Improving a nanobody against an SRPBCC family protein from Bacteroidota

The target is an SRPBCC family protein from Bacteroidota, and the sequence shown may be only one domain of it. The binder is a nanobody of 121 residues. Structures and outcomes alike are computed: each result is a predicted change in binding, not one measured at the bench. Numbering runs sequentially along each chain, not by an antibody scheme.

Target sequence: MSVLQARNEAIVNAPISTVWAIITDINLLHKINPGVIKATGRMDKQGEIRTCEMDNRGRKGTMTEKLIELVPEKKTVWAIENDTMGMSKMLKDPRFCFYLEKLGDNKTKIINESYYQPASLMVKIMNALMMKKKMRHIQEKILSNIKSLSEK

Starting nanobody: QVQLQESGGGLVQAGGSLRLSCAASGRTFRIYDMGWYRQAPGKERELVATIYVTGTTNYADSVRGRFTIARDNAKNTVYLQMNSLNPEDTAVYYCNARPPMSYGEDEDDYWGQGTQVTVSS

Modelled complex:
Amino acid sequence: MSVLQARNEAIVNAPISTVWAIITDINLLHKINPGVIKATGRMDKQGEIRTCEMDNRGRKGTMTEKLIELVPEKKTVWAIENDTMGMSKMLKDPRFCFYLEKLGDNKTKIINESYYQPASLMVKIMNALMMKKKMRHIQEKILSNIKSLSEK
Amino acid sequence: QVQLQESGGGLVQAGGSLRLSCAASGRTFRIYDMGWYRQAPGKERELVATIYVTGTTNYADSVRGRFTIARDNAKNTVYLQMNSLNPEDTAVYYCNARPPMSYGEDEDDYWGQGTQVTVSS
Repeated sequence: MSVLQARNEAIVNAPISTVWAIITDINLLHKINPGVIKATGRMDKQGEIRTCEMDNRGRKGTMTEKLIELVPEKKTVWAIENDTMGMSKMLKDPRFCFYLEKLGDNKTKIINESYYQPASLMVKIMNALMMKKKMRHIQEKILSNIKSLSEK
Repeated sequence: QVQLQESGGGLVQAGGSLRLSCAASGRTFRIYDMGWYRQAPGKERELVATIYVTGTTNYADSVRGRFTIARDNAKNTVYLQMNSLNPEDTAVYYCNARPPMSYGEDEDDYWGQGTQVTVSS
């Protein structure tokens, strides 16, 4: 029932196994996702939970997500279980996905997709005016961080 | 494109109350998460309270139970009711409007010019 709202991609000059290790390492999440200052849980086994402590320029909170789909070196799908920052009230069925494509021995394509439905007419208007753009900006930062970490 | 104007600051004795107001331009107020920040001399600006577009509120631990944030969409105004004030609450208070889902180093926040609150002992 979720709808594709934002998609971004990057070419990473690293083996697919390296990129996969980066995006499934809970200890690196604070270097990948904007606003995360600490994370606990697991990102490398389907059905596992991650809990993130968030500090977004002084606005503190938590976000808990479940890894609802994992295909090694190909795909992860995260679903929000709970949050304290209003996101789960604004969005229906939010899903955040990574897809990897091997382009060569030292070249990987990574795609980041965000799926959700606005929960109200007000949020639908906000989504069209600003939220899609902000989501793409977040994706751009996430992909840039993954690229930097992978190409070290 | 969003303009914010604070009012209601001043000098108050410890234990007293003040109500800050922040008037926002137009109906664009409704689509922003609104907040109050404060900055004391020599300190970093810190979050005091947030009211999200959904109506959810959040408070810094130092003010929880004493301060209340509210929004009036009909007047395009956000309020901060400050009770049981103490000298540590002395600061310049800033109104903030932030787009939903704005994370990290986003530069599209809107800020008011600030209003001074001084709490005498």

In the starting model, the nanobody sat across two kinds of surface on the target. One was greasy and rich in methionine, formed largely by helices that carry Met87, Met90, Met122, Met126 and Met131. The other was polar and positively charged, with Arg57, Arg59, Lys89 and Lys134. The binder's CDR1 reached the first through Arg30 and Ile31 and the second through Asp33, which formed a salt bridge with Arg59. CDR2 lay over Met85, Lys89, Met90 and Met126. The long CDR3 ran between the two surfaces: Pro100, Met101 and Tyr103 packed against hydrophobic residues, Arg98 lay beside Arg57 and Arg59, and Asp108 and Asp109 formed salt bridges with Lys134 and Arg57. This design was the first template.

1. The first mutant carried Ile31Phe, in CDR1. Scoring Ile31Phe suggests better binding to the target, so it became the template. The old isoleucine touched the target's Met126 and Met130. Phenylalanine kept both and added Met122, Ile125 and Leu129. A larger, aromatic side chain probably covers more of this greasy surface. Glu105 of the binder also gained a salt bridge with the target's Lys141, so the benefit may not be the ring's alone.

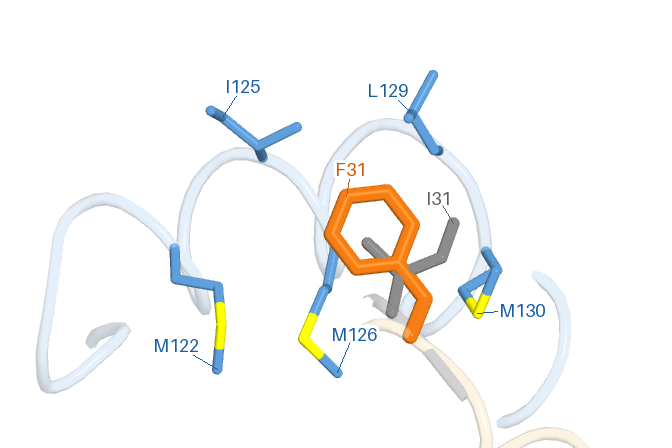
Close-up of Ile31Phe, old side chain gray and new one orange, with target residues Met122, Ile125, Met126, Leu129 and Met130 in blue. These views use one predicted model apiece and draw its polar contacts as dashes; a bond that most other predictions lack is treated as absent in the text.

2. Next came Tyr103Pro, in CDR3. All told, the Tyr103Pro variant is predicted to bind the target more weakly, and the template stayed as it was. Tyr103 had packed on the target's Pro34, Asn56 and Ile138, while its backbone hydrogen-bonded to Lys141. Proline kept only the contacts with Pro34 and Ile138. It is smaller and has no aromatic ring, which probably leaves this part of the surface less well covered.

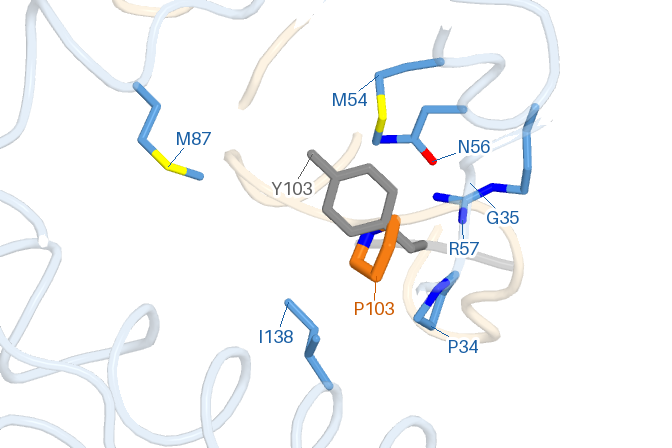
Close-up of Tyr103Pro, with target residues Pro34, Gly35, Met54, Asn56, Arg57, Met87 and Ile138.

3. The third mutant was Met101Leu, also in CDR3. Relative to the template, Met101Leu is predicted to bind about the same, and it was not carried forward. Methionine had packed on the target's Met87, Met131 and Met135; leucine held on to the first two. Both side chains are hydrophobic and similar in size, which may be why the swap cost so little, even though the salt bridge between the binder's Glu105 and the target's Lys141 was absent from the new model.

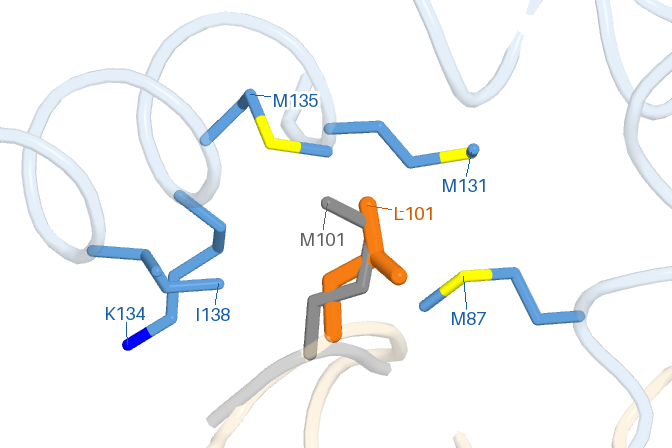
Close-up of Met101Leu, with target residues Met87, Met131, Lys134, Met135 and Ile138.

4. Asn96Lys changed a residue at the start of CDR3. Asn96Lys is likely a setback, and a large one, so the template was kept. Asn96 had hydrogen-bonded to the target's Arg59. The model could not place the new lysine with any confidence, so its contacts are unknown. The likeliest reason is charge: lysine brings a positive group to a spot where the target already presents a positive arginine.

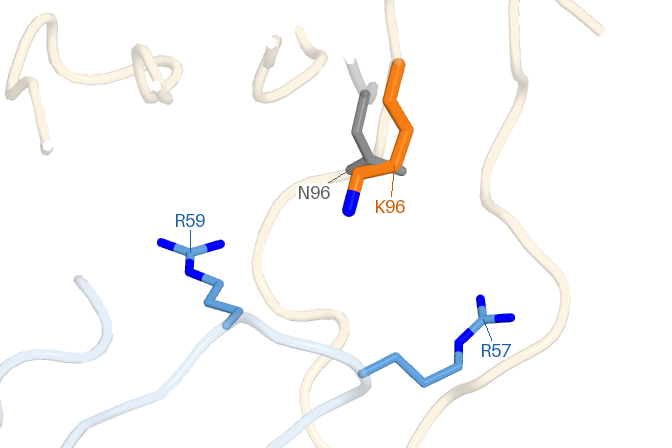
Close-up of Asn96Lys, with target residues Arg57 and Arg59.

5. Arg98Leu, two residues further along CDR3, was the next mutant. The predicted effect of Arg98Leu on target engagement was an improvement over the template, and the edit was carried forward. Arg98 had hydrogen-bonded to the backbone of the target's Asn56 and Arg57, but it also lay close to the like charges of Arg57 and Arg59. Leucine gave up those hydrogen bonds and still packed on both arginines. Relief from the charge repulsion probably outweighed the lost bonds.

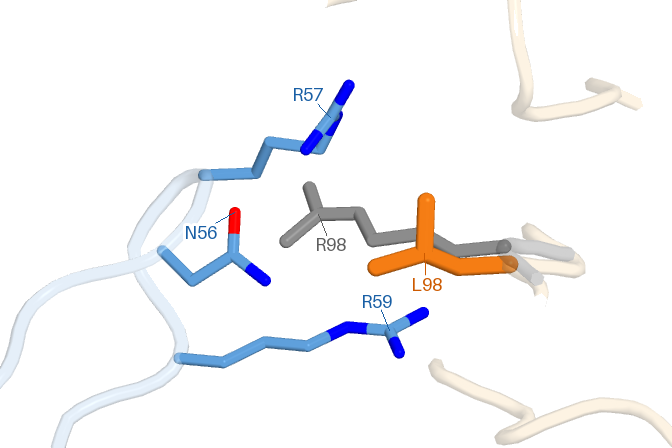
Close-up of Arg98Leu, with target residues Asn56, Arg57 and Arg59.

6. Met101His returned to position 101, now on the new template. Once Met101His is made, the interaction with the target is predicted to be severely undermined, and the edit was dropped. In this template Met101 packed on the target's Met87, Met131, Lys134, Met135 and Ile138; histidine kept only Met87 and Met131. Histidine is more polar than methionine and probably suits a greasy surface poorly. Leucine, also hydrophobic, had been tolerated here on the earlier template. The binder's Thr56 lost its hydrogen bond to Lys89 as well.

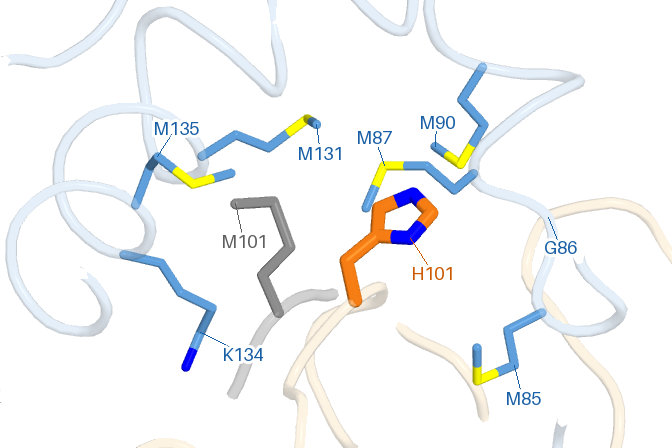
Close-up of Met101His, with target residues Met85, Gly86, Met87, Met90, Met131, Lys134 and Met135.

7. Asp33Gly stripped the side chain from a CDR1 residue. Scoring Asp33Gly suggests poorer binding to the target, and the template stood. Asp33 had made a backbone hydrogen bond to the target's Arg59, and glycine was left with only slight contact there. The edit also removed a negative charge from beside a positive arginine, which probably accounts for at least part of the loss. Thr56 again lost its hydrogen bond to Lys89.

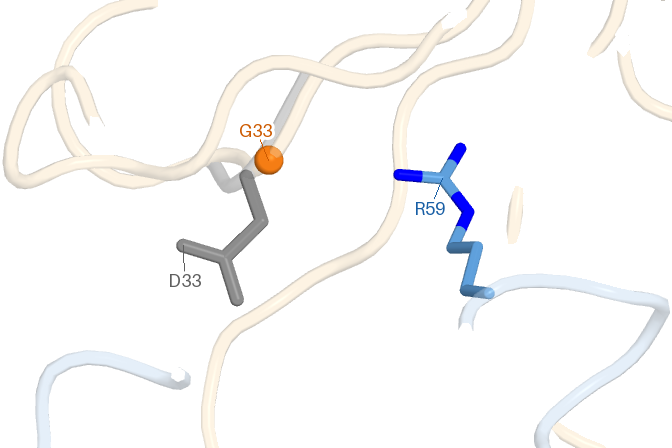
Close-up of Asp33Gly, with target residue Arg59.

8. Val53Trp put a much larger side chain in CDR2. All told, the Val53Trp variant is predicted to bind the target more weakly, and it was not kept. Valine had touched only the target's Met126, whereas tryptophan reached Met90, Met122, Val123 and Met126. More contact did not bring a better result. Elsewhere, Asp33 lost its backbone hydrogen bond to Arg59 and Tyr52 its packing on Met85, so the bulky ring may have disturbed its neighbours, though the model does not prove it.

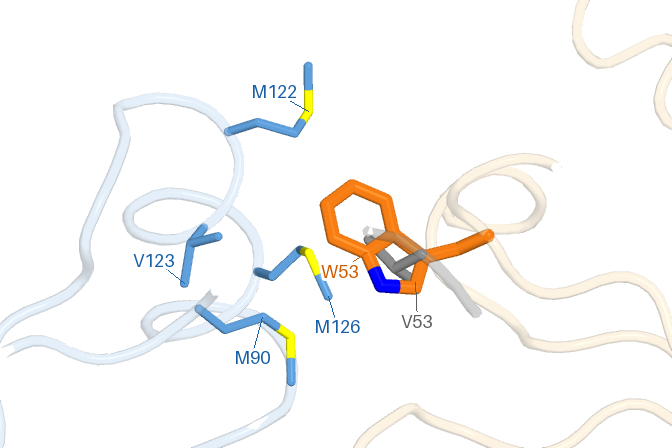
Close-up of Val53Trp, with target residues Met90, Met122, Val123 and Met126.

9. Tyr52Trp exchanged one aromatic residue for another in CDR2. Relative to the template, Tyr52Trp is predicted to bind less well, so the template was unchanged. Both side chains packed on the target's Met85, and this direct contact does not explain the drop. The losses appeared in CDR3, where Leu98 no longer packed on Arg57, the backbone of Ser102 no longer hydrogen-bonded to Arg57, and Tyr103 came away from Asn56. Why a change at position 52 should do this is unclear.

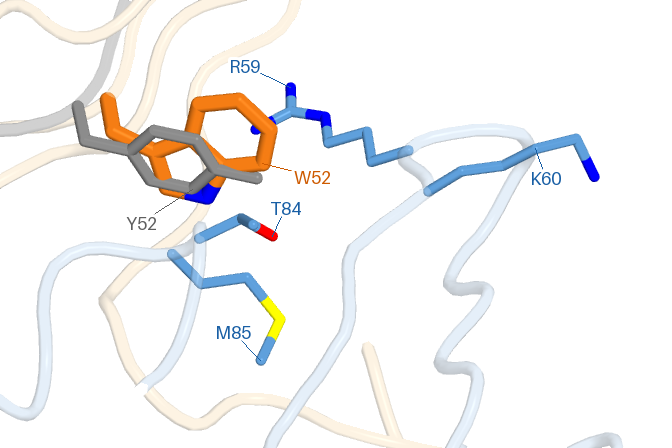
Close-up of Tyr52Trp, with target residues Arg59, Lys60, Thr84 and Met85.

10. Leu98Tyr changed CDR3 position 98 again. Leu98Tyr is likely a setback, and leucine stayed. Leu98 had packed on the target's Arg57 and Arg59. Tyrosine gained a hydrogen bond to Arg59 but lost the contact with Arg57, and the backbone hydrogen bonds from Asp33 to Arg59 and from Ser102 to Arg57 disappeared too. As with the original arginine, being able to hydrogen-bond did not make up for losing leucine, perhaps because a compact, uncharged, nonpolar side chain suits this spot best.

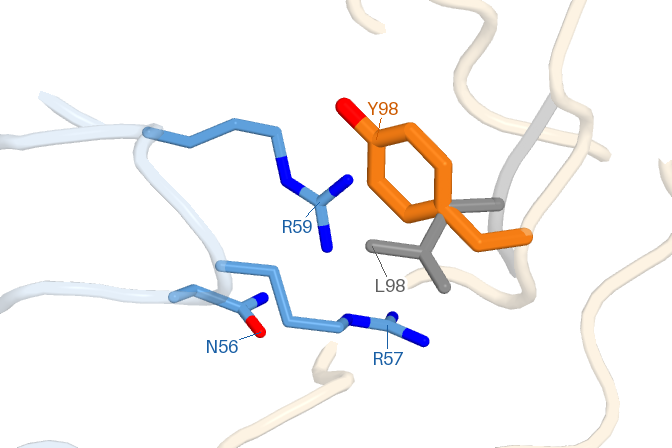
Close-up of Leu98Tyr, with target residues Asn56, Arg57 and Arg59.

11. Glu105Tyr replaced an acidic residue near the end of CDR3. The predicted effect of Glu105Tyr on target engagement was a large reduction relative to the template, which was retained. In this template Glu105 made only light contact with the target's Arg57, and tyrosine made equally light contact with Lys134 and His137. The direct contacts therefore say little. However, the surroundings are rich in positive charge, and losing a negative one there is a plausible cause.

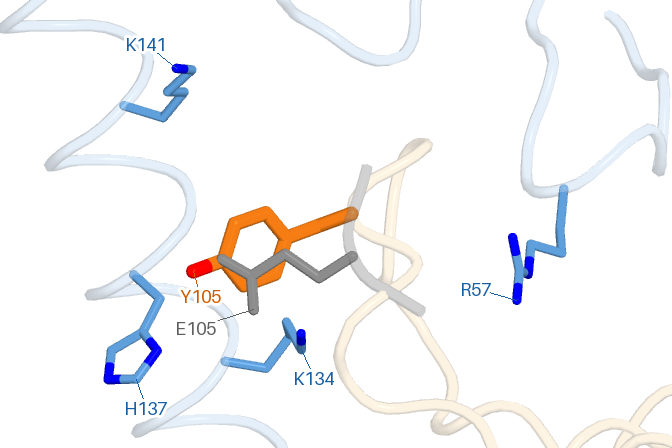
Close-up of Glu105Tyr, with target residues Arg57, Lys134, His137 and Lys141.

12. Ser102Gln lengthened a polar side chain in CDR3. Once Ser102Gln is made, the interaction with the target is predicted to be undermined, and serine was kept. Both side chains hydrogen-bonded to the target's Lys134. The backbone hydrogen bond at this position moved from Arg57 to Asn56. With the count of bonds unchanged, the contacts give no clear reason for the loss; the greater bulk of glutamine may be a poor fit.

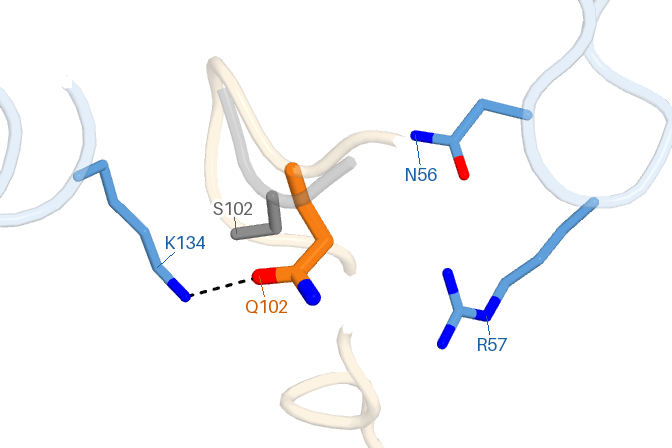
Close-up of Ser102Gln, with target residues Asn56, Arg57 and Lys134.

13. Phe31Leu went back to the CDR1 position of the first mutant. Scoring Phe31Leu suggests much poorer binding to the target, and phenylalanine stayed. Phe31 had packed on the target's Met122, Ile125, Met126, Leu129 and Met130. Leucine kept only Met126 and Met130, the same pair the original isoleucine had touched. It is hydrophobic but lacks the aromatic ring, which is probably what reaches the rest of this patch.

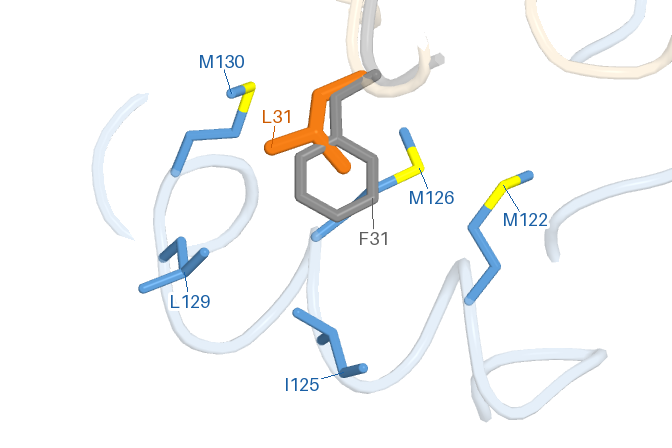
Close-up of Phe31Leu, with target residues Met122, Ile125, Met126, Leu129 and Met130.

14. Phe31Val put a smaller, branched side chain at the same place. All told, the Phe31Val variant is predicted to bind the target more weakly, so the template did not change. Valine, too, was left with only Met126 and Met130. The inference is the same, that an aliphatic side chain covers too little here. Size alone does not rank the variants, since the larger leucine was predicted to fare worse than valine.

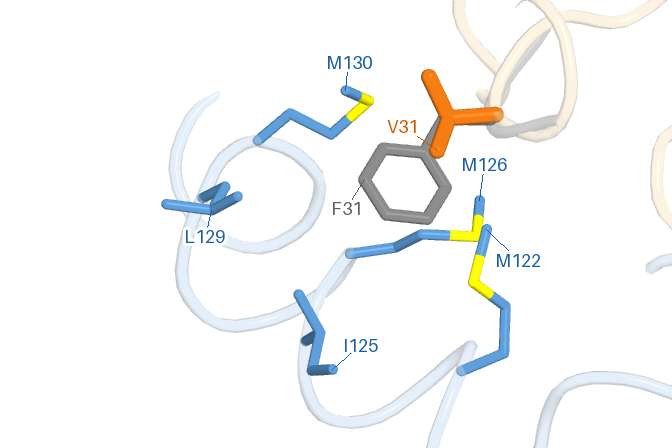
Close-up of Phe31Val, with target residues Met122, Ile125, Met126, Leu129 and Met130.

15. Gly104Val gave a side chain to a CDR3 glycine. Relative to the template, Gly104Val is predicted to bind more strongly, and it became the new template. Glycine had made only slight contact with the target's Asn56, Arg57 and Lys141. Valine packed on Pro34, Ile138 and Lys141, probably because it offers a hydrophobic surface that glycine lacks. Next door, Glu105 gained a salt bridge with Lys134, while Tyr103 gave up its packing on Ile138 and its backbone hydrogen bond to Lys141.

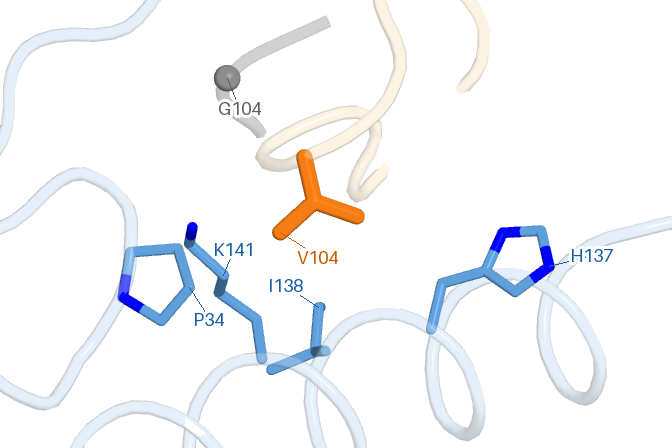
Close-up of Gly104Val, with target residues Pro34, His137, Ile138 and Lys141.

16. Thr56Ile exchanged a polar CDR2 residue for a greasy one. Thr56Ile is likely a wash, and threonine was kept. Thr56 had hydrogen-bonded to the target's Lys89; isoleucine packed on the same lysine instead. Losing the polar contact and gaining a hydrophobic one probably came close to cancelling out.

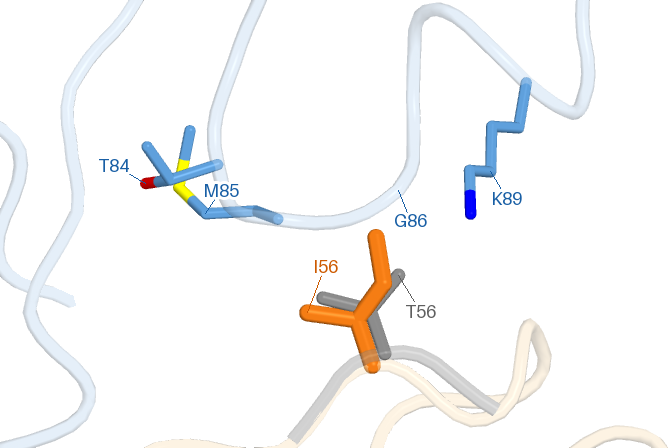
Close-up of Thr56Ile, with target residues Thr84, Met85, Gly86 and Lys89.

The overall best design is therefore the template that carries Ile31Phe/Arg98Leu/Gly104Val, and it is predicted to bind far more strongly than the starting nanobody.

Final nanobody: QVQLQESGGGLVQAGGSLRLSCAASGRTFRFYDMGWYRQAPGKERELVATIYVTGTTNYADSVRGRFTIARDNAKNTVYLQMNSLNPEDTAVYYCNALPPMSYVEDEDDYWGQGTQVTVSS

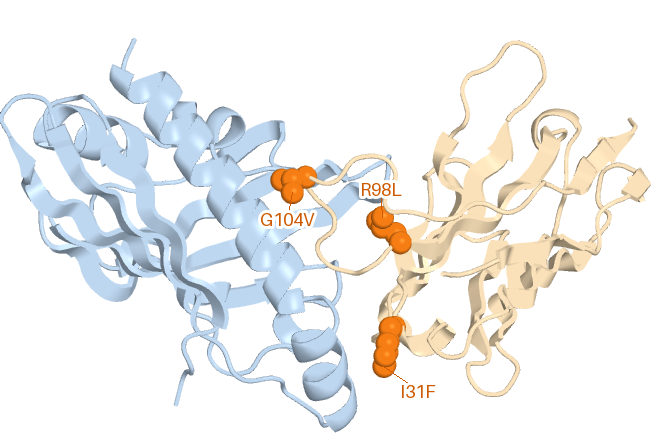
The whole final complex, target pale blue and binder pale orange, with the side chains that differ from the start shown as orange spheres.

For this target, the predictions favor a binder that matches each of the two surfaces in kind. Against the methionine-rich helices, position 31 wants phenylalanine; isoleucine, leucine and valine were all predicted to be inferior. Position 101 wants a hydrophobic side chain, methionine or probably leucine, and not histidine. Tyrosine is favored over proline at 103, and valine over glycine at 104, where it meets Pro34 and Ile138.

Around Arg57, Arg59 and Lys134, the binder should avoid adding positive charge. The predictions put asparagine far ahead of lysine at 96, and leucine ahead of arginine or tyrosine at 98. The acidic residues Asp33 and Glu105 are worth keeping, though each was tested with only one replacement. Asp108 and Asp109 form salt bridges in the final model but were never varied, so their value is only inferred.

CDR2 and Ser102 call for restraint. Tryptophan at 52 or 53 and glutamine at 102 were all predicted to weaken binding, even where contacts were kept or gained, so a larger side chain is no safe route to a better design. Position 56 looks tolerant, taking threonine or isoleucine about equally well.